# Tuning a two-helix minibinder against proteasome assembly chaperone 3

The target, proteasome assembly chaperone 3 from Baetidae: MIGRGKLSSRTTADVKLNSIMIDDSIEPTTVNKPTKKQENGVIFSKPINGLHTDFFINSYTDRYFIIITQTGSIGTLLSVEKDTTRVEKEVAEVYTIKVLLGKDEEDVHTAARFLAGQLDLPKPILFSFCVKDLGINVLKSILQTLKEHLN

The starting 63-residue minibinder: NNEEEESEEEERKHLIKFLKNAIKHFKDYKKELEKKGKIDDDLKEIIDDIIESLEEKKEELEQ

Folding the sequences together gives this model.
Amino acid sequence: MIGRGKLSSRTTADVKLNSIMIDDSIEPTTVNKPTKKQENGVIFSKPINGLHTDFFINSYTDRYFIIITQTGSIGTLLSVEKDTTRVEKEVAEVYTIKVLLGKDEEDVHTAARFLAGQLDLPKPILFSFCVKDLGINVLKSILQTLKEHLN
Amino acid sequence: NNEEEESEEEERKHLIKFLKNAIKHFKDYKKELEKKGKIDDDLKEIIDDIIESLEEKKEELEQ
């Protein structure tokens, strides 16, 4: 289980009094003002290789969530996590992929590894893919688009 | 200008529809996992967070 503070789930919001009920440590996870630049979901559309493509990008405390769809359907949901393995003096970074929903096909695995590897984000990524052709030109265009919206 | 306004409104409507479909998908997925008893507590929480974020964005766009 991810080590979430139970504070947010226990005593919040039971009265219209906003979160900061006195008994709640208001910002158990706020190393910084988390909601200010957390990007409360960035959503937009952009043609990718001539096809209308919808993007939703959100950054949670413990992971990213990214939807990329050309059909309006959600497609395959998968989790990508970087595993760092040390063999001798060398650090080997391997991306572990778990398909949570949808078809477990090689093209979505390849896409997830390519995007995660090139983005090199500090947290795991949940991808939701429904893209007609996950060829390299499409993936490069998706990558560039994601880089423009992820810092 | 008139073309820009119409294009932005059409995009907004499209994005709202996209969000509605995504929310429905993840809610249905959650129900399916609960029925099968195969849901990981971590996965359930992740799906709940996703639904919440999509709903917040949809409300934002509907204003």
């Amino acid at each position: 289980m991810i080590g979430r503070g139970k504070l947010s789930s226990r005593t919040t919001a039971d009265v219209k009094l906003n979160s900061i009920m006195i008994d709640d440590s208001i910002e158990p996870t706020t190393v910084n003002k988390p909601t200010k630049k957390q990007e409360n979901g960035v959503i937009f559309s952009k043609p990718i290789n001539g096809l209308h493509t919808d993007f939703f990008i959100n950054s949670y405390t413990d992971r990213y969530f990214i939807i990329i769809t050309q059909t309006g359907s959600i497609g395959t949901l998968l989790s990508v996590e970087k595993d760092t393995t040390r063999v001798e003096k060398e650090v080997a970074e391997v991306y572990t992929i778990k398909v949570l929903l949808g078809k477990d096909e090689e093209d979505v695995h390849t896409a997830a590894r390519f995007l995660a590897g090139q983005l090199d984000l500090p947290k795991p990524i949940l991808f939701s893919f429904c893209v007609k052709d996950l060829g390299i030109n499409v993936l490069k265009s998706i990558l560039q688009t994601l880089k423009e919206h992820l810092n | 200008n008139n073309e820009e306004e119409e294009s932005e409104e059409e995009e907004r409507k499209h994005l709202i529809k996209f969000l509605k479909n995504a929310i429905k998908h993840f809610k249905d997925y959650k129900k399916e996992l609960e029925k099968k008893g195969k849901i990981d507590d971590d996965l359930k929480e992740i799906i709940d967070d996703i639904i919440e974020s999509l709903e917040e964005k949809k409300e934002e766009l509907e204003q």

The site is a largely hydrophobic sheet bearing target I43, F56, F65 and I67, edged by polar residues and loops. Binder helix 1 rests F18 and F26 on it, and helix 2 adds I50 and L54.

Every structure and binding verdict here comes from computation, not experiment. Each mutant alters the binder and is compared with the working design, the best so far.

## The sheet and its rim

What does Y29E/S53A do?

Result: It is predicted to be neutral. The binder gives up hydrogen bonds to target N58, Y60 and the L100 backbone, while its A53 settles against target F56. Those bonds may be dispensable, or offset by new packing.

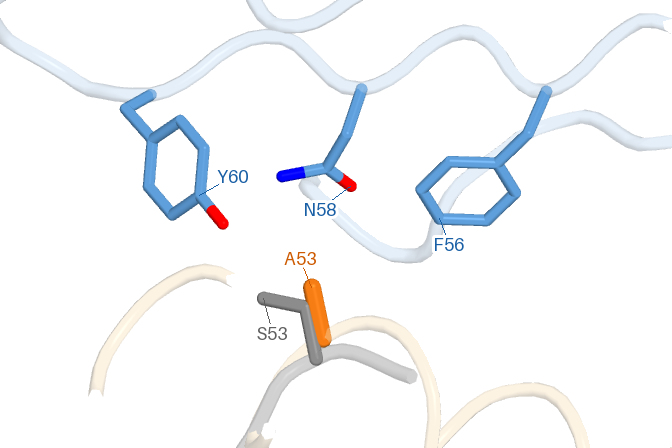
S53A beside target F56, N58 and Y60, with the old side chain gray, the new one orange and target residues blue. These views use one predicted model apiece and draw its polar contacts as dashes; a bond that most other predictions lack is treated as absent in the text.

How does D42E/I46V/L54P fare?

Result: This mutant is inferior by the score. The shorter binder V46 only grazes target R63. Binder P54 still meets target F56, but proline lacks the backbone NH that a helix relies on, making it a plausible culprit.

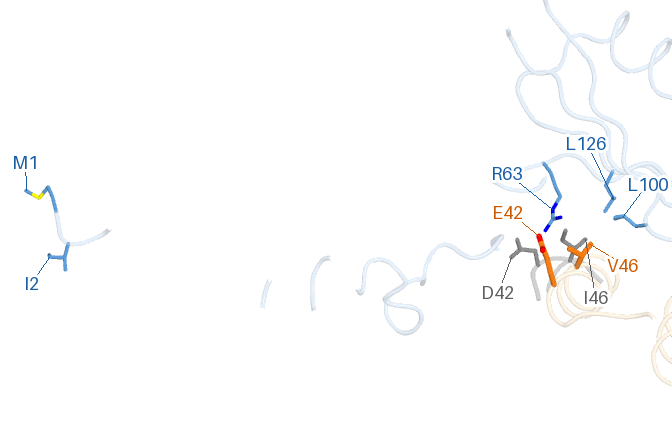
I46V and D42E with target M1, I2, R63, L100 and L126.

What about H14N/L19V/K57T?

Result: Predicted binding is about the same. Binder N14 lets go of target H52 and D54, and binder T57 loses lysine's hydrogen bond to the target G41 backbone. The binder shifts and its L61 meets target I43, perhaps compensating.

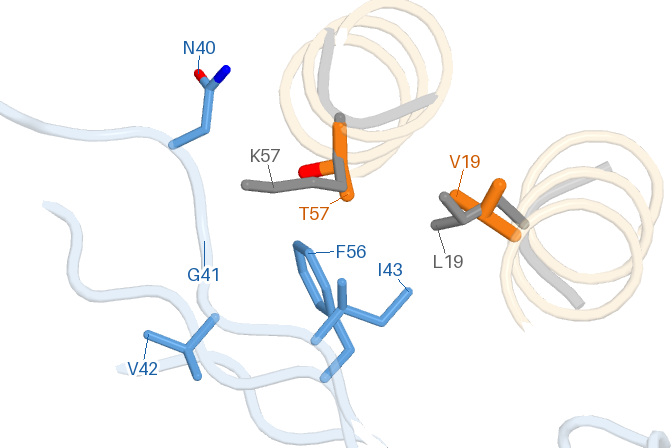
K57T and L19V near target G41, I43 and F56.

What follows from L19I/A22Y?

Result: The pair is level by the score. Binder Y22 reaches across target I67 and T69, hydrogen-bonding to target S128 and the S73 backbone. Contacts with target Y60 and L100 are lost elsewhere, possibly cancelling the gain.

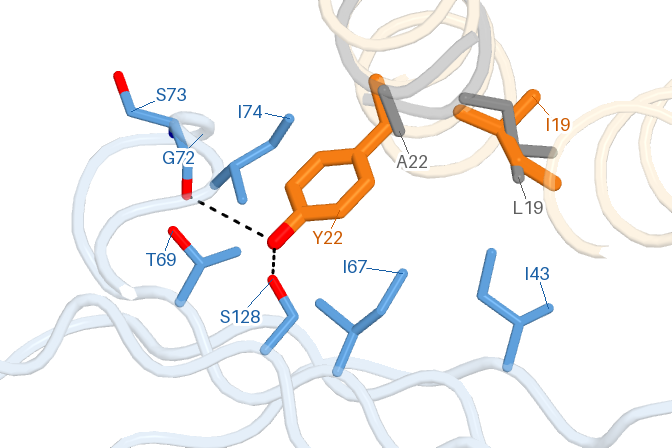
A22Y and L19I with target I43, I67, T69, S73, I74 and S128.

How does D42N/L54F/E60Q compare?

Result: It is expected to be a much weaker binder. Binder F54 spreads from target F56 onto F65 and I67, while binder F18 loses target F56. The ring may crowd the core, though the accompanying mutations could contribute.

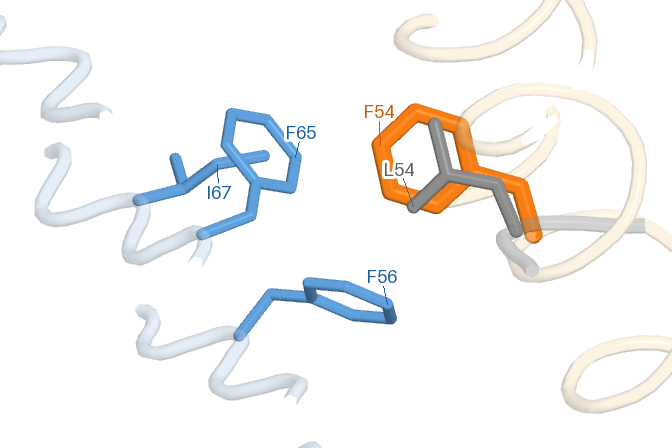
L54F against target F56, F65 and I67.

What happens with N1S/L15Y/E52Y?

Result: This mutant is superior by the score and becomes the working design. Binder Y15 keeps leucine's packing against target I43 and F44 and adds a hydrogen bond to the target S45 backbone. Binder position 52, previously unengaged, now lies against target K36 and hydrogen-bonds to it. Either tyrosine could help by pairing a broad ring with a polar tip.

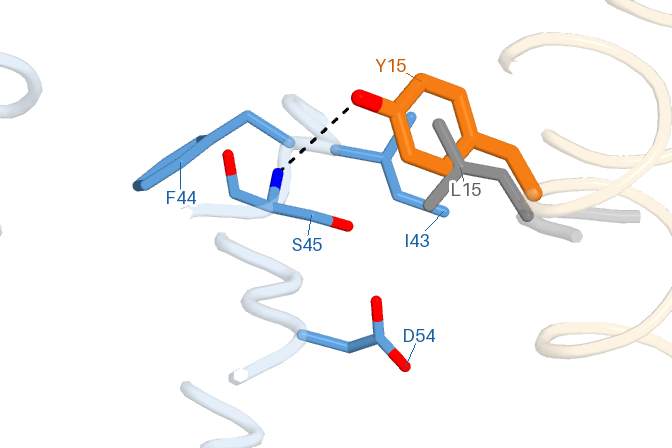
L15Y beside target I43, F44, S45 and D54.

## The loops and neighboring strands

Does E3I/I47L/D49N change the picture?

Result: The combination is predicted to be neutral. Binder L47 just brushes target L77, and binder position 49 trades a backbone hydrogen bond with target Y60 for packing.

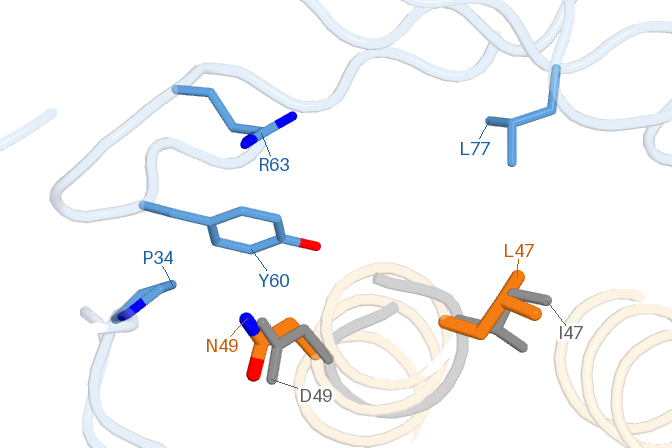
D49N and I47L with target P34, Y60, R63 and L77.

Where does H14F/F26Y/I50M land?

Result: It is a poorer predicted binder. Binder F14 cannot keep the hydrogen bonds to target H52 and D54, but the H14N mutant shed those without a net penalty. Suspicion therefore falls on binder Y26, which bonds to target S128 but leaves L77, and binder M50, which extends to target L126. Either may fit this hydrophobic patch less well.

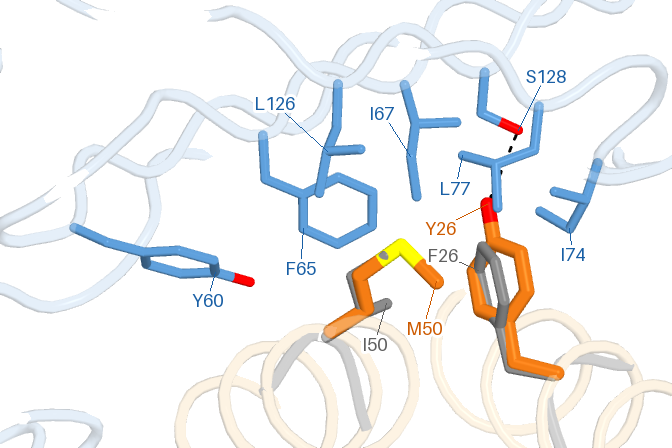
F26Y and I50M near target F65, I74, L77, L126 and S128, with the old binder overlaid on the new pose.

What does H25Q/I47L bring?

Result: The pair is predicted to be beneficial and joins the working design. Binder Q25 retains histidine's packing and adds hydrogen bonds to target S73 and the backbones of target G72 and I74. Its flexible amide, both donor and acceptor, seems suited to this loop. I47L already appeared in a neutral mutant, so H25Q is the likelier cause, though it is never tested alone.

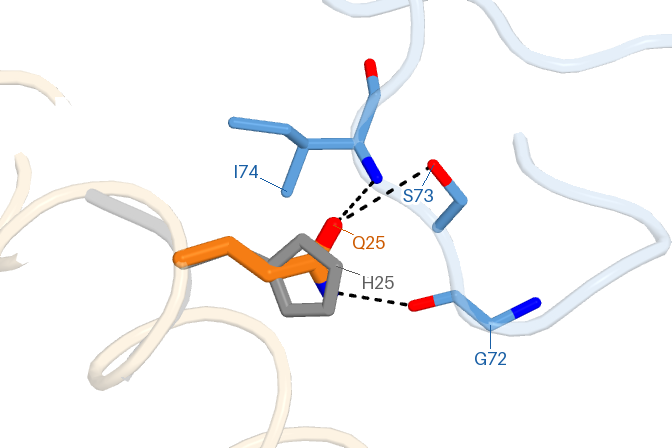
H25Q beside target G72, S73 and I74.

Does D49N/S53A matter?

Result: Predicted binding hardly moves. Binder N49 keeps aspartate's contacts with target Y60. Alanine at binder position 53 again forfeits hydrogen bonds to target N58 and Y60 while gaining target F56, suggesting the serine hydroxyl is optional.

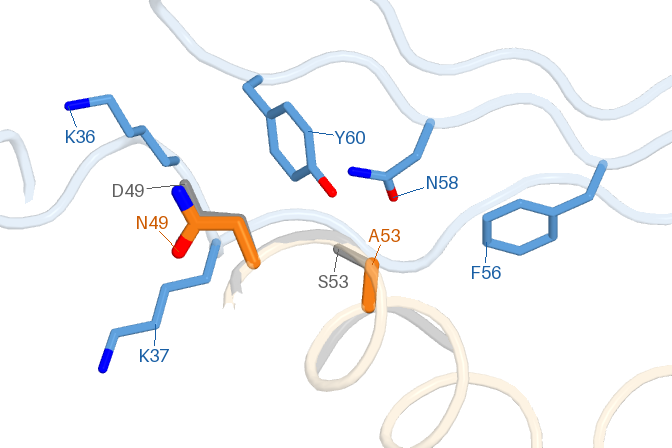
S53A and D49N with target F56, N58 and Y60.

How about F18Y/A22N/E56Q?

Result: Weaker binding is expected. Binder Y18 and N22 gain hydrogen bonds to the backbones of target F56 and G72, respectively, while binder Q25 loses its bond to target S73. Burying polar groups beside the hydrophobic sheet may cost more than the new bonds repay.

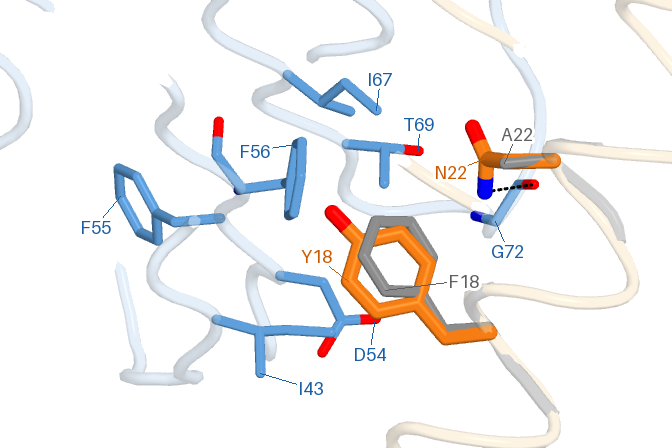
F18Y and A22N with target I43, F56, I67, T69 and G72.

## Along helix 1 and the periphery

What comes of E3I/H14Y/D49N?

Result: By the score, it matches the working design. Binder Y14 takes over histidine's hydrogen bonds to target H52 and D54. The pose shifts, with binder N21 gaining a bond to the target G72 backbone and binder F18 leaving target F56 and I67.

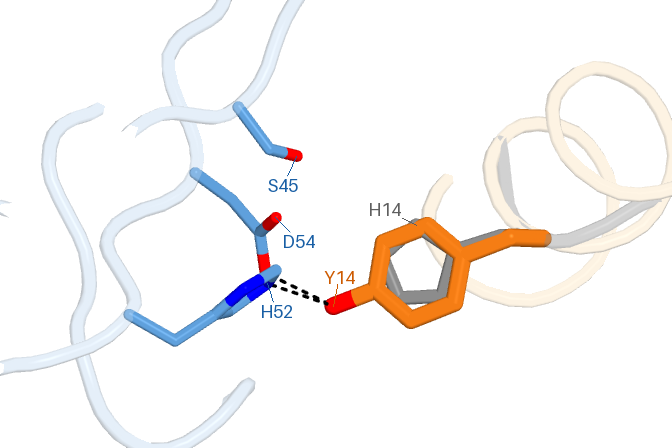
H14Y near target S45, H52 and D54, with the old binder overlaid on the new pose.

And Y15E/N21Q/L33A?

Result: These mutations are predicted to be neutral together. Binder E15 keeps target I43 but loses target F44 and the S45 backbone bond. The contacts do not explain this tolerance, which cautions against crediting L15Y alone for the earlier gain.

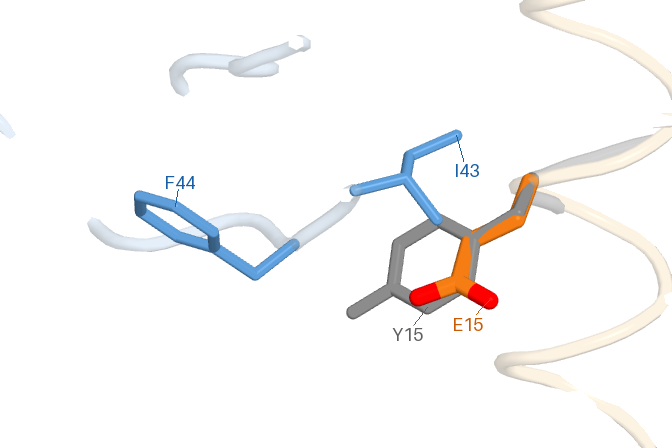
Y15E beside target I43 and F44, with the old binder overlaid on the new pose.

How does H14Y/L33Q/D49N perform?

Result: It is expected to bind about as well. Binder Y14 again preserves the bonds to target H52 and D54. Elsewhere, new bonds to the target G72 and L100 backbones may balance reduced packing by binder F18 and the lost bond to target S73.

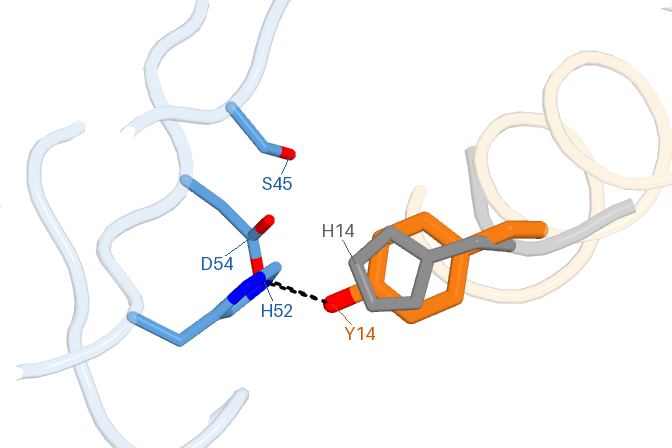
H14Y with target S45, H52 and D54.

What is the effect of E3I/L33Q?

Result: The score is essentially unchanged. Binder position 3 has no lasting contact with either side chain, and binder L33 only skims target L101, so there is probably little to lose.

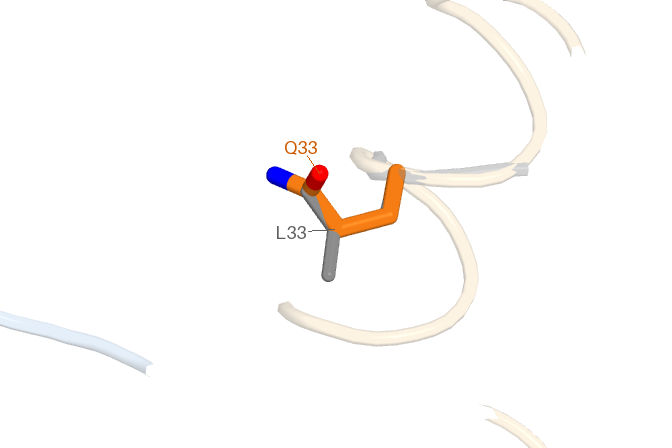
L33Q, with the old binder overlaid on the new pose and no target residue near enough to draw.

What does Y29E/K31E/D49N do?

Result: It is a comparable predicted binder. Binder E29 loses target I74 but still meets target L101, which binder L33 now also covers. As in the earlier Y29E mutant, the ring appears dispensable.

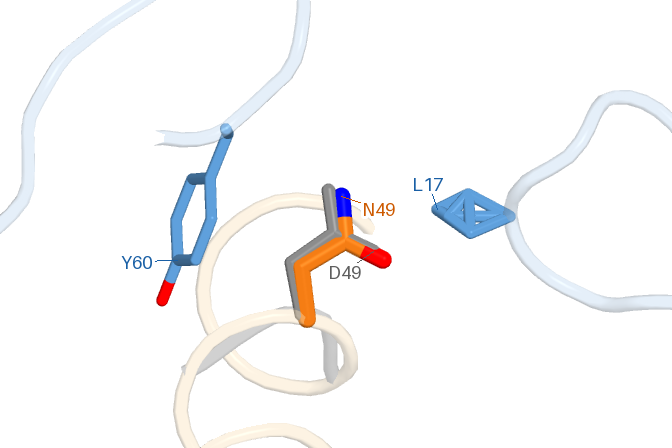
D49N near target L17 and Y60, with the old binder overlaid on the new pose.

## The whole interface

The best design carries N1S/L15Y/H25Q/I47L/E52Y. It is a better predicted binder than the start, and its interface is modelled with confidence.

Its sequence: SNEEEESEEEERKHYIKFLKNAIKQFKDYKKELEKKGKIDDDLKEILDDIIYSLEEKKEELEQ

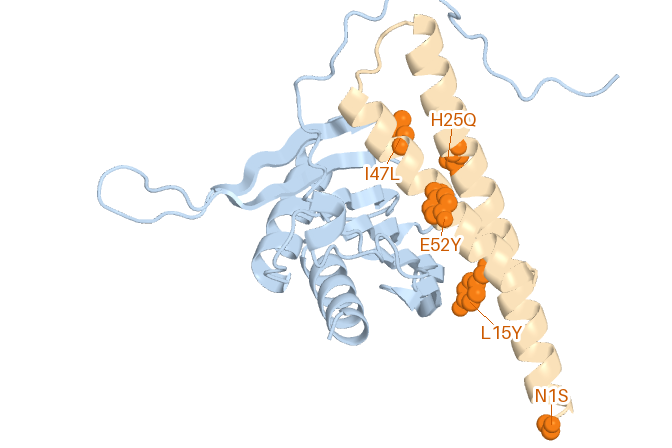
The final complex, with the target pale blue, the binder pale orange and side chains that differ from the start as orange spheres.

The predictions favor a hydrophobic binder core, with phenylalanines at 18 and 26, isoleucine at 50 and leucine at 54, covering target I43, F56, F65, I67, I74 and L77. Around it, they favor binder Q25, whose amide engages the target G72–I74 loop. Binder tyrosines at 15 and 52, reaching target S45 and K36, arrive together in a favored mutant, although Y15 appears replaceable.

Binder positions 3, 14, 29, 33, 49 and 53 look more forgiving. The changes to avoid, each seen only alongside other mutations, are phenylalanine or proline at binder position 54 and, more tentatively, tyrosine at 18 or 26, asparagine at 22 and methionine at 50. In these models, extra hydrogen bonds accompany gains at the edge of the site, but not in its hydrophobic center.